The starting design was a nanobody of 114 residues, modelled against a (2Fe-2S)-binding protein from a Gracilibacteria bacterium.

Starting design: QVQLVESGGGLVQVGGSLRLSCVVSGSVSIIFRMGWYRQAPGKRREMVADIFIFDFIAYAGSVKGRFTISRDNAKKTSYLQMNNVKPEDTGVYYCRLTSYGDYWGQGTQVTVSS

Target: MTQLRIENNKGELIKEVPIDVGRVLLSQLESHDIEIPNACRTGMCAACMCKIVSGSEHVIKNLRGEPAFPLGEDEVMTCIAGVKETDETIVLQTLYE

The two are predicted to dock like this:
């Protein structure tokens, strides 16, 4: 019903998956075979960063830690961020491809 | 006090090339990101390219393969090489530096003419 929509950096759909509150975005995307670059998994290196296209008000940017540097309103580090329960679709775009 | 100064903007013909530079002055600690963003009239500012700590590099899909971001850490300078420019590349280009604060330059106009 409520979906997490993942697009590539050209806006093309990769996949829509059900929202899983309480899990970091990186882990729930990996559980659906969506590969997001990652390295530190602590919010420092930005390898796991995605752009929030819509639904930013439903994104928790610090579910499992704090970003090491200030993030723009449309930026999220998927290794430490999560989502709230919502009826709205949250749309993310990959940053690197 | 950290300041970012862009240079290299101007008029360029479709298919041409232009190189933007951003010099960082002042005392800055660890640099997590240096980037280039652009804003066309009536549009939101958008990412063009970011180079992050450990050299992760992201490009907007519309510029990948045509634009190249690089940096010179010794000179505290970032560069945007713009090749094969298109009319949609017209806009004000801003450099961005992210340390423990987030800093922006004043912008430099790039105009692509046919």
């Amino acid at each position: 019903m409520t979906q997490l929509r993942i697009e590539n950096n050209k806006g093309e759909l990769i996949k829509e998956v059900p929202i899983d509150v309480g899990r970091v975005l990186l882990s729930q995307l990996e559980s659906h075979d969506i590969e997001i670059p990652n390295a530190c998994r602590t919010g420092m290196c930005a390898a796991c960063m995605c752009k929030i296209v819509s639904g930013s008000e439903h994104v928790i940017k610090n579910l499992r830690g704090e970003p090491a540097f200030p993030l723009g309103e449309d930026e999220v580090m998927t290794c430490i961020a999560g989502v709230k329960e919502t009826d709205e679709t949250i749309v993310l775009q990959t940053l690197y491809e | 006090q950290v300041q970012l100064v862009e240079s290299g903007g101007g008029l360029v013909q479709v298919g041409g090339s232009l190189r933007l530079s951003c010099v960082v002055s002042g005392s800055v600690s660890i640099i997590f990101r240096m980037g280039w963003y652009r804003q066309a009239p009536g549009k939101r500012r958008e990412m063009v390219a970011d180079i992050f700590i450990f050299d992760f590099i992201a490009y907007a899909g519309s510029v990948k393969g045509r634009f190249t971001i690089s940096r010179d850490n010794a000179k505290k300078t970032s560069y945007l090489q713009m090749n094969n420019v298109k009319p949609e590349d017209t806009g004000v280009y801003y450099c961005r530096l992210t340390s423990y604060g987030d800093y922006w330059g004043q912008g430099t106009q790039v105009t692509v003419s046919s």

All structures and effects on binding described here came from computation, and none was measured in a laboratory. Residues are numbered sequentially along each chain, not by an antibody scheme.

The nanobody sat mostly against target loops. Its CDR2 residues F52, I53, F54, F56 and A58 covered a largely nonpolar patch that included the target's C45, M49, L95 and Y96, while its F32 in CDR1 and T98 in CDR3 met the target's F69. Two binder arginines, R33 and R96, formed salt bridges with the target's E75, which also lay near the like charge of the binder's D50.

The first step combined Y59G and R96D. The binder's Y59 had made a backbone hydrogen bond with the target's N9, and R96 had paired with the target's E75. Judged against the starting design, the variant's predicted hold on the target was far looser. It had no reliable bound position. An aspartate probably repelled E75, and glycine may have made CDR2 more flexible, but the two effects could not be separated. Neither substitution was kept.

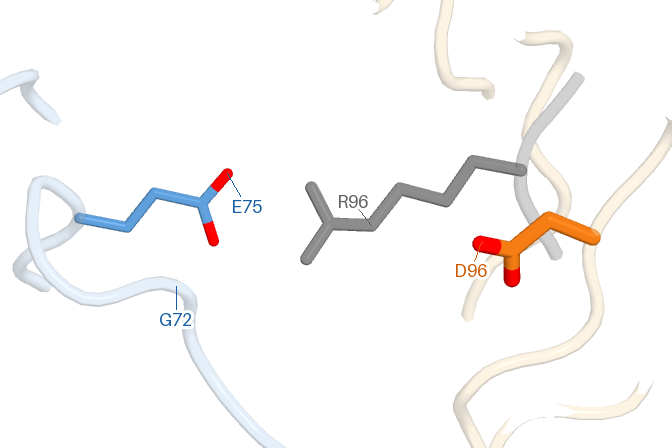
R96D is shown near the target's G72 and E75, with the old side chain gray, the new one orange and target residues blue. Only one of the repeated predictions is pictured each time, with dashes for its possible hydrogen bonds; only those that persist from model to model count as bonds in the text.

The next step was Y100V in CDR3, where the tyrosine had only grazed the target's A68 and P70. With Y100V introduced, the computed affinity held about steady. Valine kept a faint contact with P70, suggesting that the ring had contributed little at this edge of the interface. The starting design remained the running best.

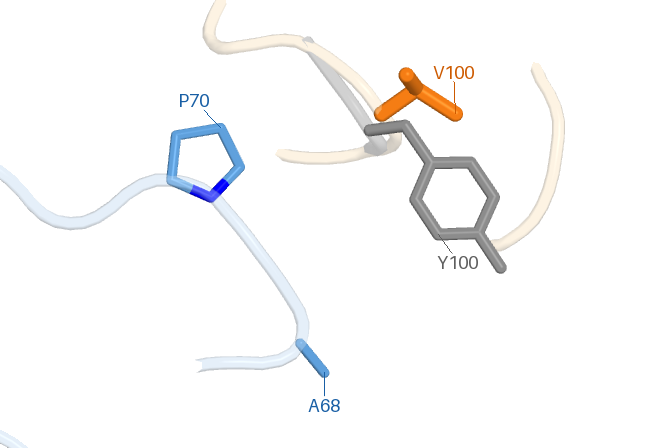
Y100V is shown beside the target's A68 and P70.

I53L and I57T were then made in CDR2. I53 had rested against the target's C45, and I57 had brushed the target's Y96. The pair appeared to impair predicted binding and was dropped. No dependable pose emerged to explain why, although leucine branches differently from isoleucine and may have fitted C45 less well, and threonine added polarity.

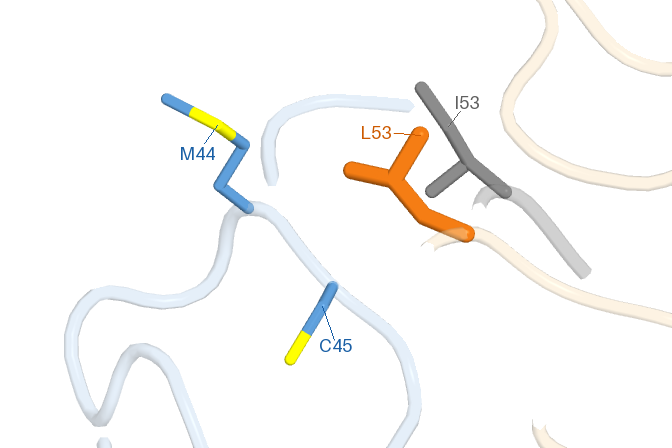
I53L is shown with the target's M44 and C45.

Another CDR2 step joined F54L with D55G. F54 had lain against the target's M44 and C45, whereas D55 had no lasting target contact. Judged against the running best, this variant's modelled hold was firmer. L54 retained the C45 contact, the binder's F32 now reached M44, and the binder's F56 left C45. A smaller hydrophobic side chain next to a flexible glycine may have let the loop settle more comfortably, though neither substitution was tested alone. Both entered the running best.

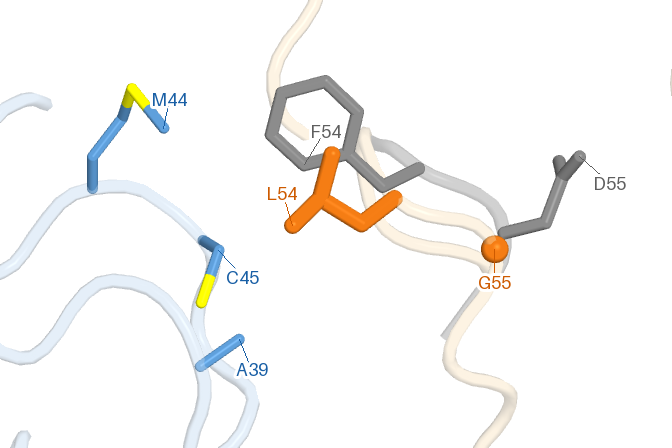
F54L and D55G are shown with the target's A39, M44 and C45.

F32Y added a hydroxyl to the CDR1 ring that contacted the target's M44, A68 and F69. With it in place, predicted affinity stayed about level. Tyrosine met the same residues, so the shared aromatic ring probably supplied the contact. The substitution was not adopted at this step.

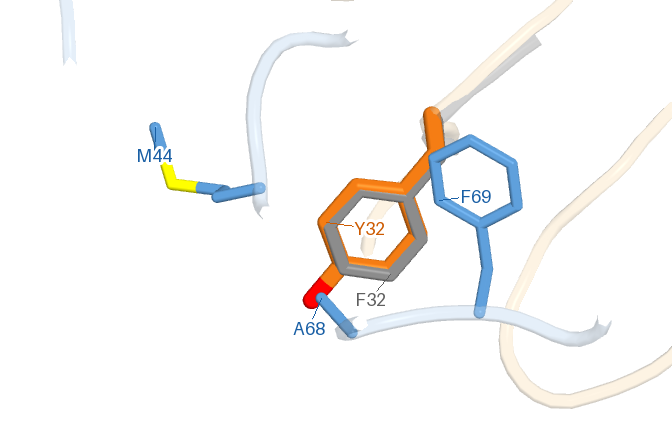
F32Y is shown among the target's M44, A68 and F69.

F56I and I57V followed in CDR2. In the running best, F56 lay against the target's A39, A47 and Y96, and I57 skimmed Y96. The substitutions appeared to impair modelled binding severely and were discarded. The binder could not be placed with confidence. Isoleucine plausibly failed to span the surface that the flat ring had covered, although I57V may have contributed.

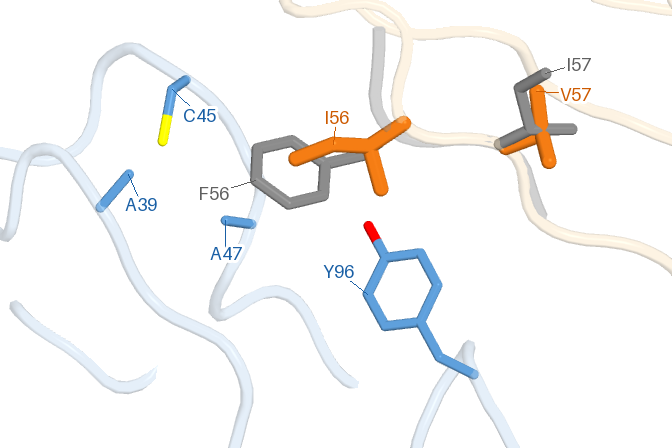
F56I and I57V are shown with the target's A39, C45, A47 and Y96.

T98S removed a methyl group from a CDR3 residue that leaned on the target's F69. Compared with the running best, the variant's predicted hold was firmer. Serine still met F69, and the binder's D102 gained contact with the target's P70. The smaller side chain may have allowed CDR3 to sit closer to this target loop. T98S was carried forward.

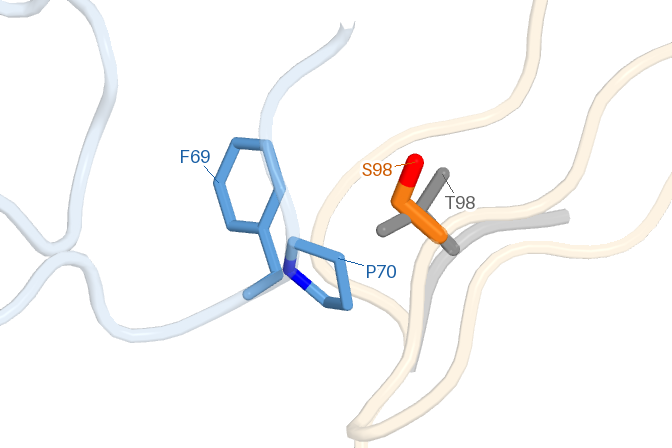
T98S is shown next to the target's F69 and P70.

The next step paired R33E in CDR1 with A58P in CDR2. R33 had formed a salt bridge with the target's E75, and A58 had nestled against the target's L95 and Y96. With both introduced, computed affinity fell sharply, and neither was retained. The bound arrangement became uncertain. Glutamate would be expected to repel E75, while proline could have strained the backbone, so either might have been responsible.

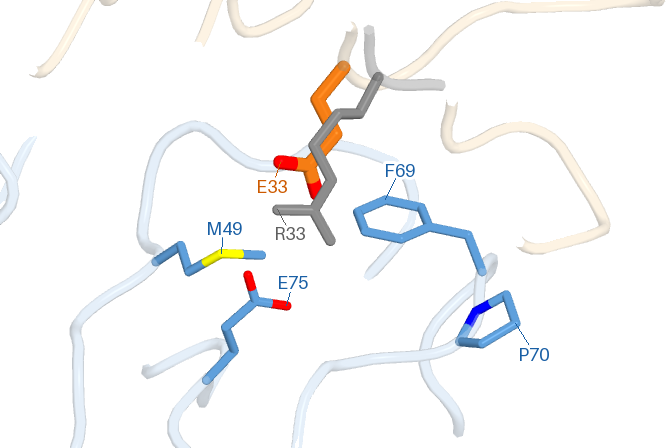
R33E is shown with the target's M49, F69, P70 and E75.

F32Y and Y100V were then tried together. The binder's F32 had contacted the target's M44, A68 and F69, and its Y100 had lightly touched the target's A68 and P70. The combination appeared to improve predicted binding and became the running best. Y32 kept the same partners and V100 only grazed P70, so the contacts did not explain the gain. Each substitution had been neutral alone on an earlier design, so the benefit may have depended on their pairing or on changes adopted since.

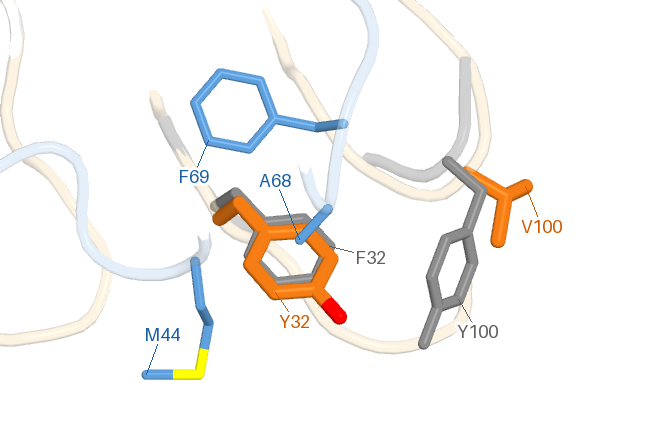
F32Y and Y100V are shown with the target's M44, A68 and F69.

R33I put a nonpolar side chain in place of the CDR1 arginine that paired with the target's E75. Against the running best, the variant's computed hold was much looser, and no trustworthy pose was found. This single substitution isolated the importance of R33: losing its long, positively charged side chain seemed to be enough, even without adding a repelling charge. Arginine stayed.

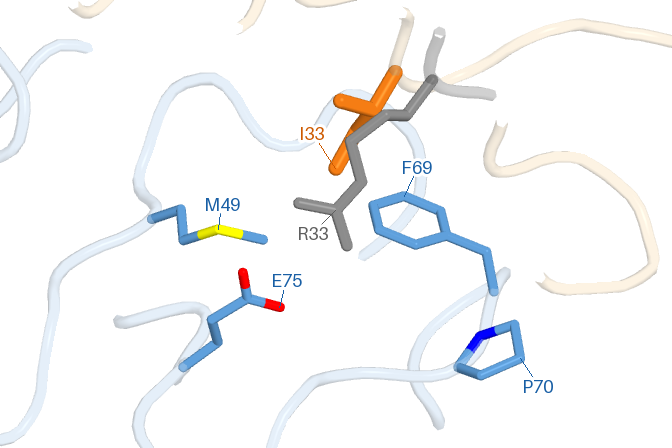
R33I is shown near the target's M49, F69, P70 and E75.

A58W enlarged the CDR2 residue that sat against the target's L95 and Y96. With tryptophan introduced, predicted affinity dropped steeply. W58 kept both contacts and added the target's A47, but the binder's F56 lost its contact with Y96. The bulky ring probably displaced its neighbour, illustrating how a new contact can cost a more useful one. Alanine was kept.

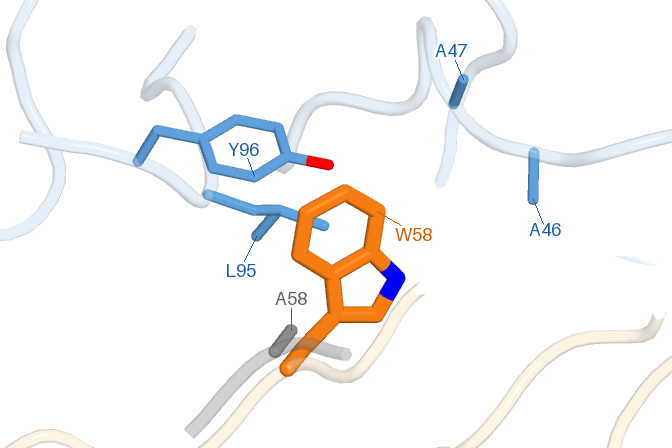
A58W is shown with the target's A46, A47, L95 and Y96.

Y32F and L54G came next. The binder's Y32 had lain against the target's M44, A68 and F69, and its L54 against the target's C45. The pair appeared to weaken modelled binding greatly and was set aside. F32 preserved the ring's contacts, whereas G54 made no steady contact. Lost hydrophobic cover over C45 was therefore the likelier cause, though it was not isolated.

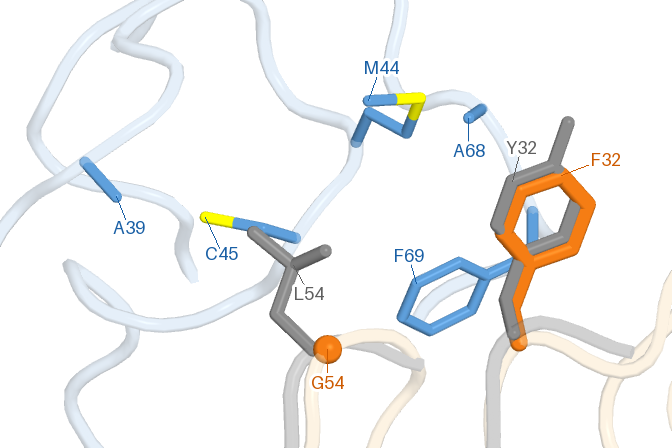
Y32F and L54G are shown with the target's A39, M44, C45, A68 and F69.

R33V was then combined with F52I. R33 had paired with the target's E75, and F52 in CDR2 had sat among the target's A46, M49, F69, L95 and Y96. Judged against the running best, the variant's predicted hold was far looser, and it was not pursued. Its placement on the target was unreliable. Replacing the central ring may have left a gap, but the R33I result suggested that losing arginine could have sufficed.

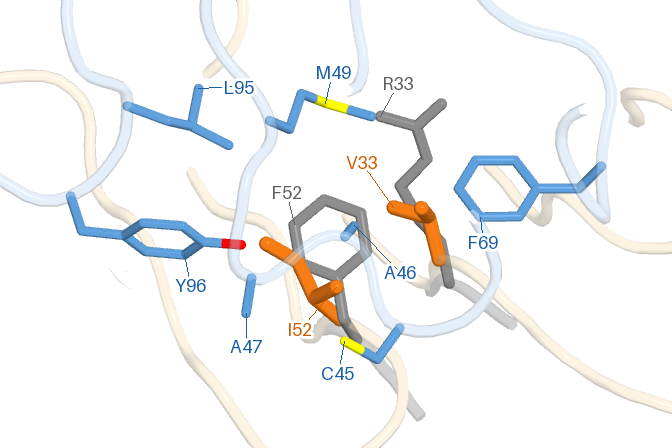
The F52I and R33V variant is laid onto the earlier design's pose, with target residues including A46, M49, F69, L95 and Y96.

R33H and F52V changed the same two binder residues, the partner of the target's E75 and the ring in the nonpolar patch. With these introduced, computed affinity fell a long way, leaving the running best unchanged. No convincing complex was obtained. Histidine is shorter than arginine and usually uncharged, and valine is much smaller than phenylalanine, so both interactions may have suffered.

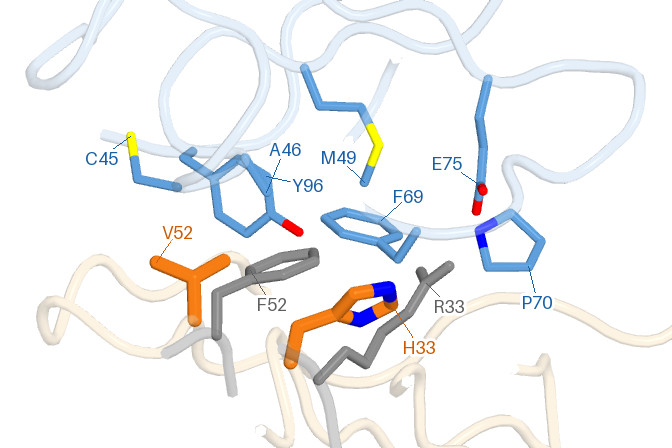
F52V and R33H are shown with target residues including A46, M49, F69, E75 and Y96.

S98A removed the hydroxyl from the CDR3 serine that touched the target's F69. It appeared to impair predicted binding, so serine stayed. Alanine still met F69, and the contacts offered no explanation. Since threonine had also fared less well than serine, the position may have suited a side chain that was both small and polar.

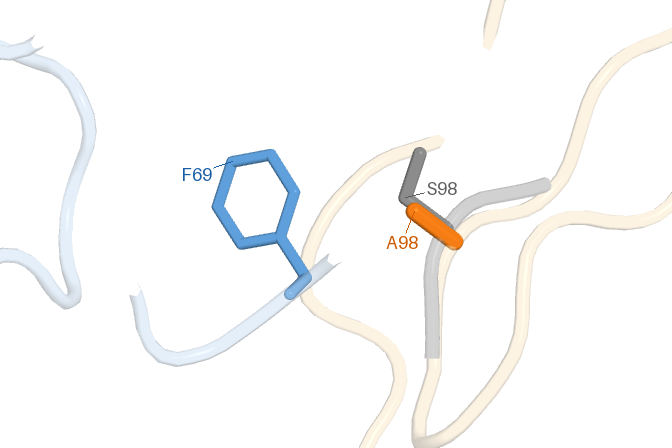
S98A is shown beside the target's F69.

Y32F was also tried with S98G. The binder's Y32 had contacted the target's M44, A68 and F69, and its S98 had shared F69. Relative to the running best, the variant's modelled hold was looser, and it was not kept. F32 had the same partners as tyrosine, G98 only brushed F69, and the binder's R33 gained contact with F69. Glycine may have been too small or too flexible, although Y32F could have shared the blame.

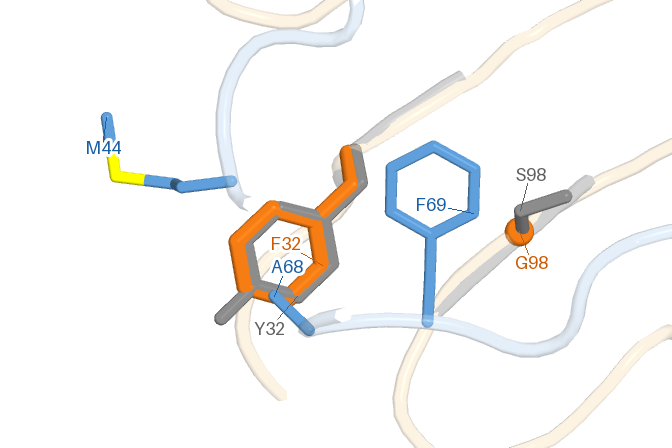
Y32F and S98G are shown with the target's M44, A68 and F69.

The best design overall carried F32Y, F54L, D55G, T98S and Y100V. It was predicted to bind far better than the starting design, and its interface was modelled with confidence.

Final design: QVQLVESGGGLVQVGGSLRLSCVVSGSVSIIYRMGWYRQAPGKRREMVADIFILGFIAYAGSVKGRFTISRDNAKKTSYLQMNNVKPEDTGVYYCRLSSVGDYWGQGTQVTVSS

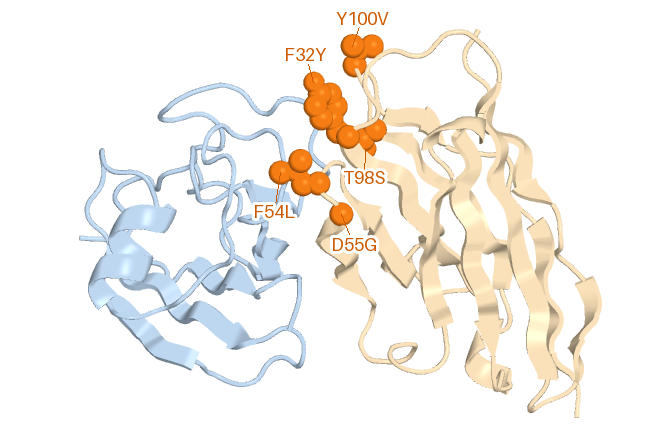
The whole final complex is shown with the target pale blue, the binder pale orange and the side chains that differ from the start as orange spheres.

For this target, the predictions favored positive charge facing the target's E75, supplied by the binder's R33 and R96, with the clearest evidence for R33. They also favored a hydrophobic CDR2 face: aromatic rings at binder positions 52 and 56, aliphatic I53 and L54 over the target's C45, and a small residue at 58. Of these CDR2 positions, only 58 was changed alone. Against the target's F69, they favored an aromatic ring at binder position 32, best as tyrosine together with V100, and serine at 98. The changes to avoid were neutralizing or reversing the arginine charges, shrinking the rings at 52 and 56, stripping the side chain from 54 or the hydroxyl from 98, and crowding position 58.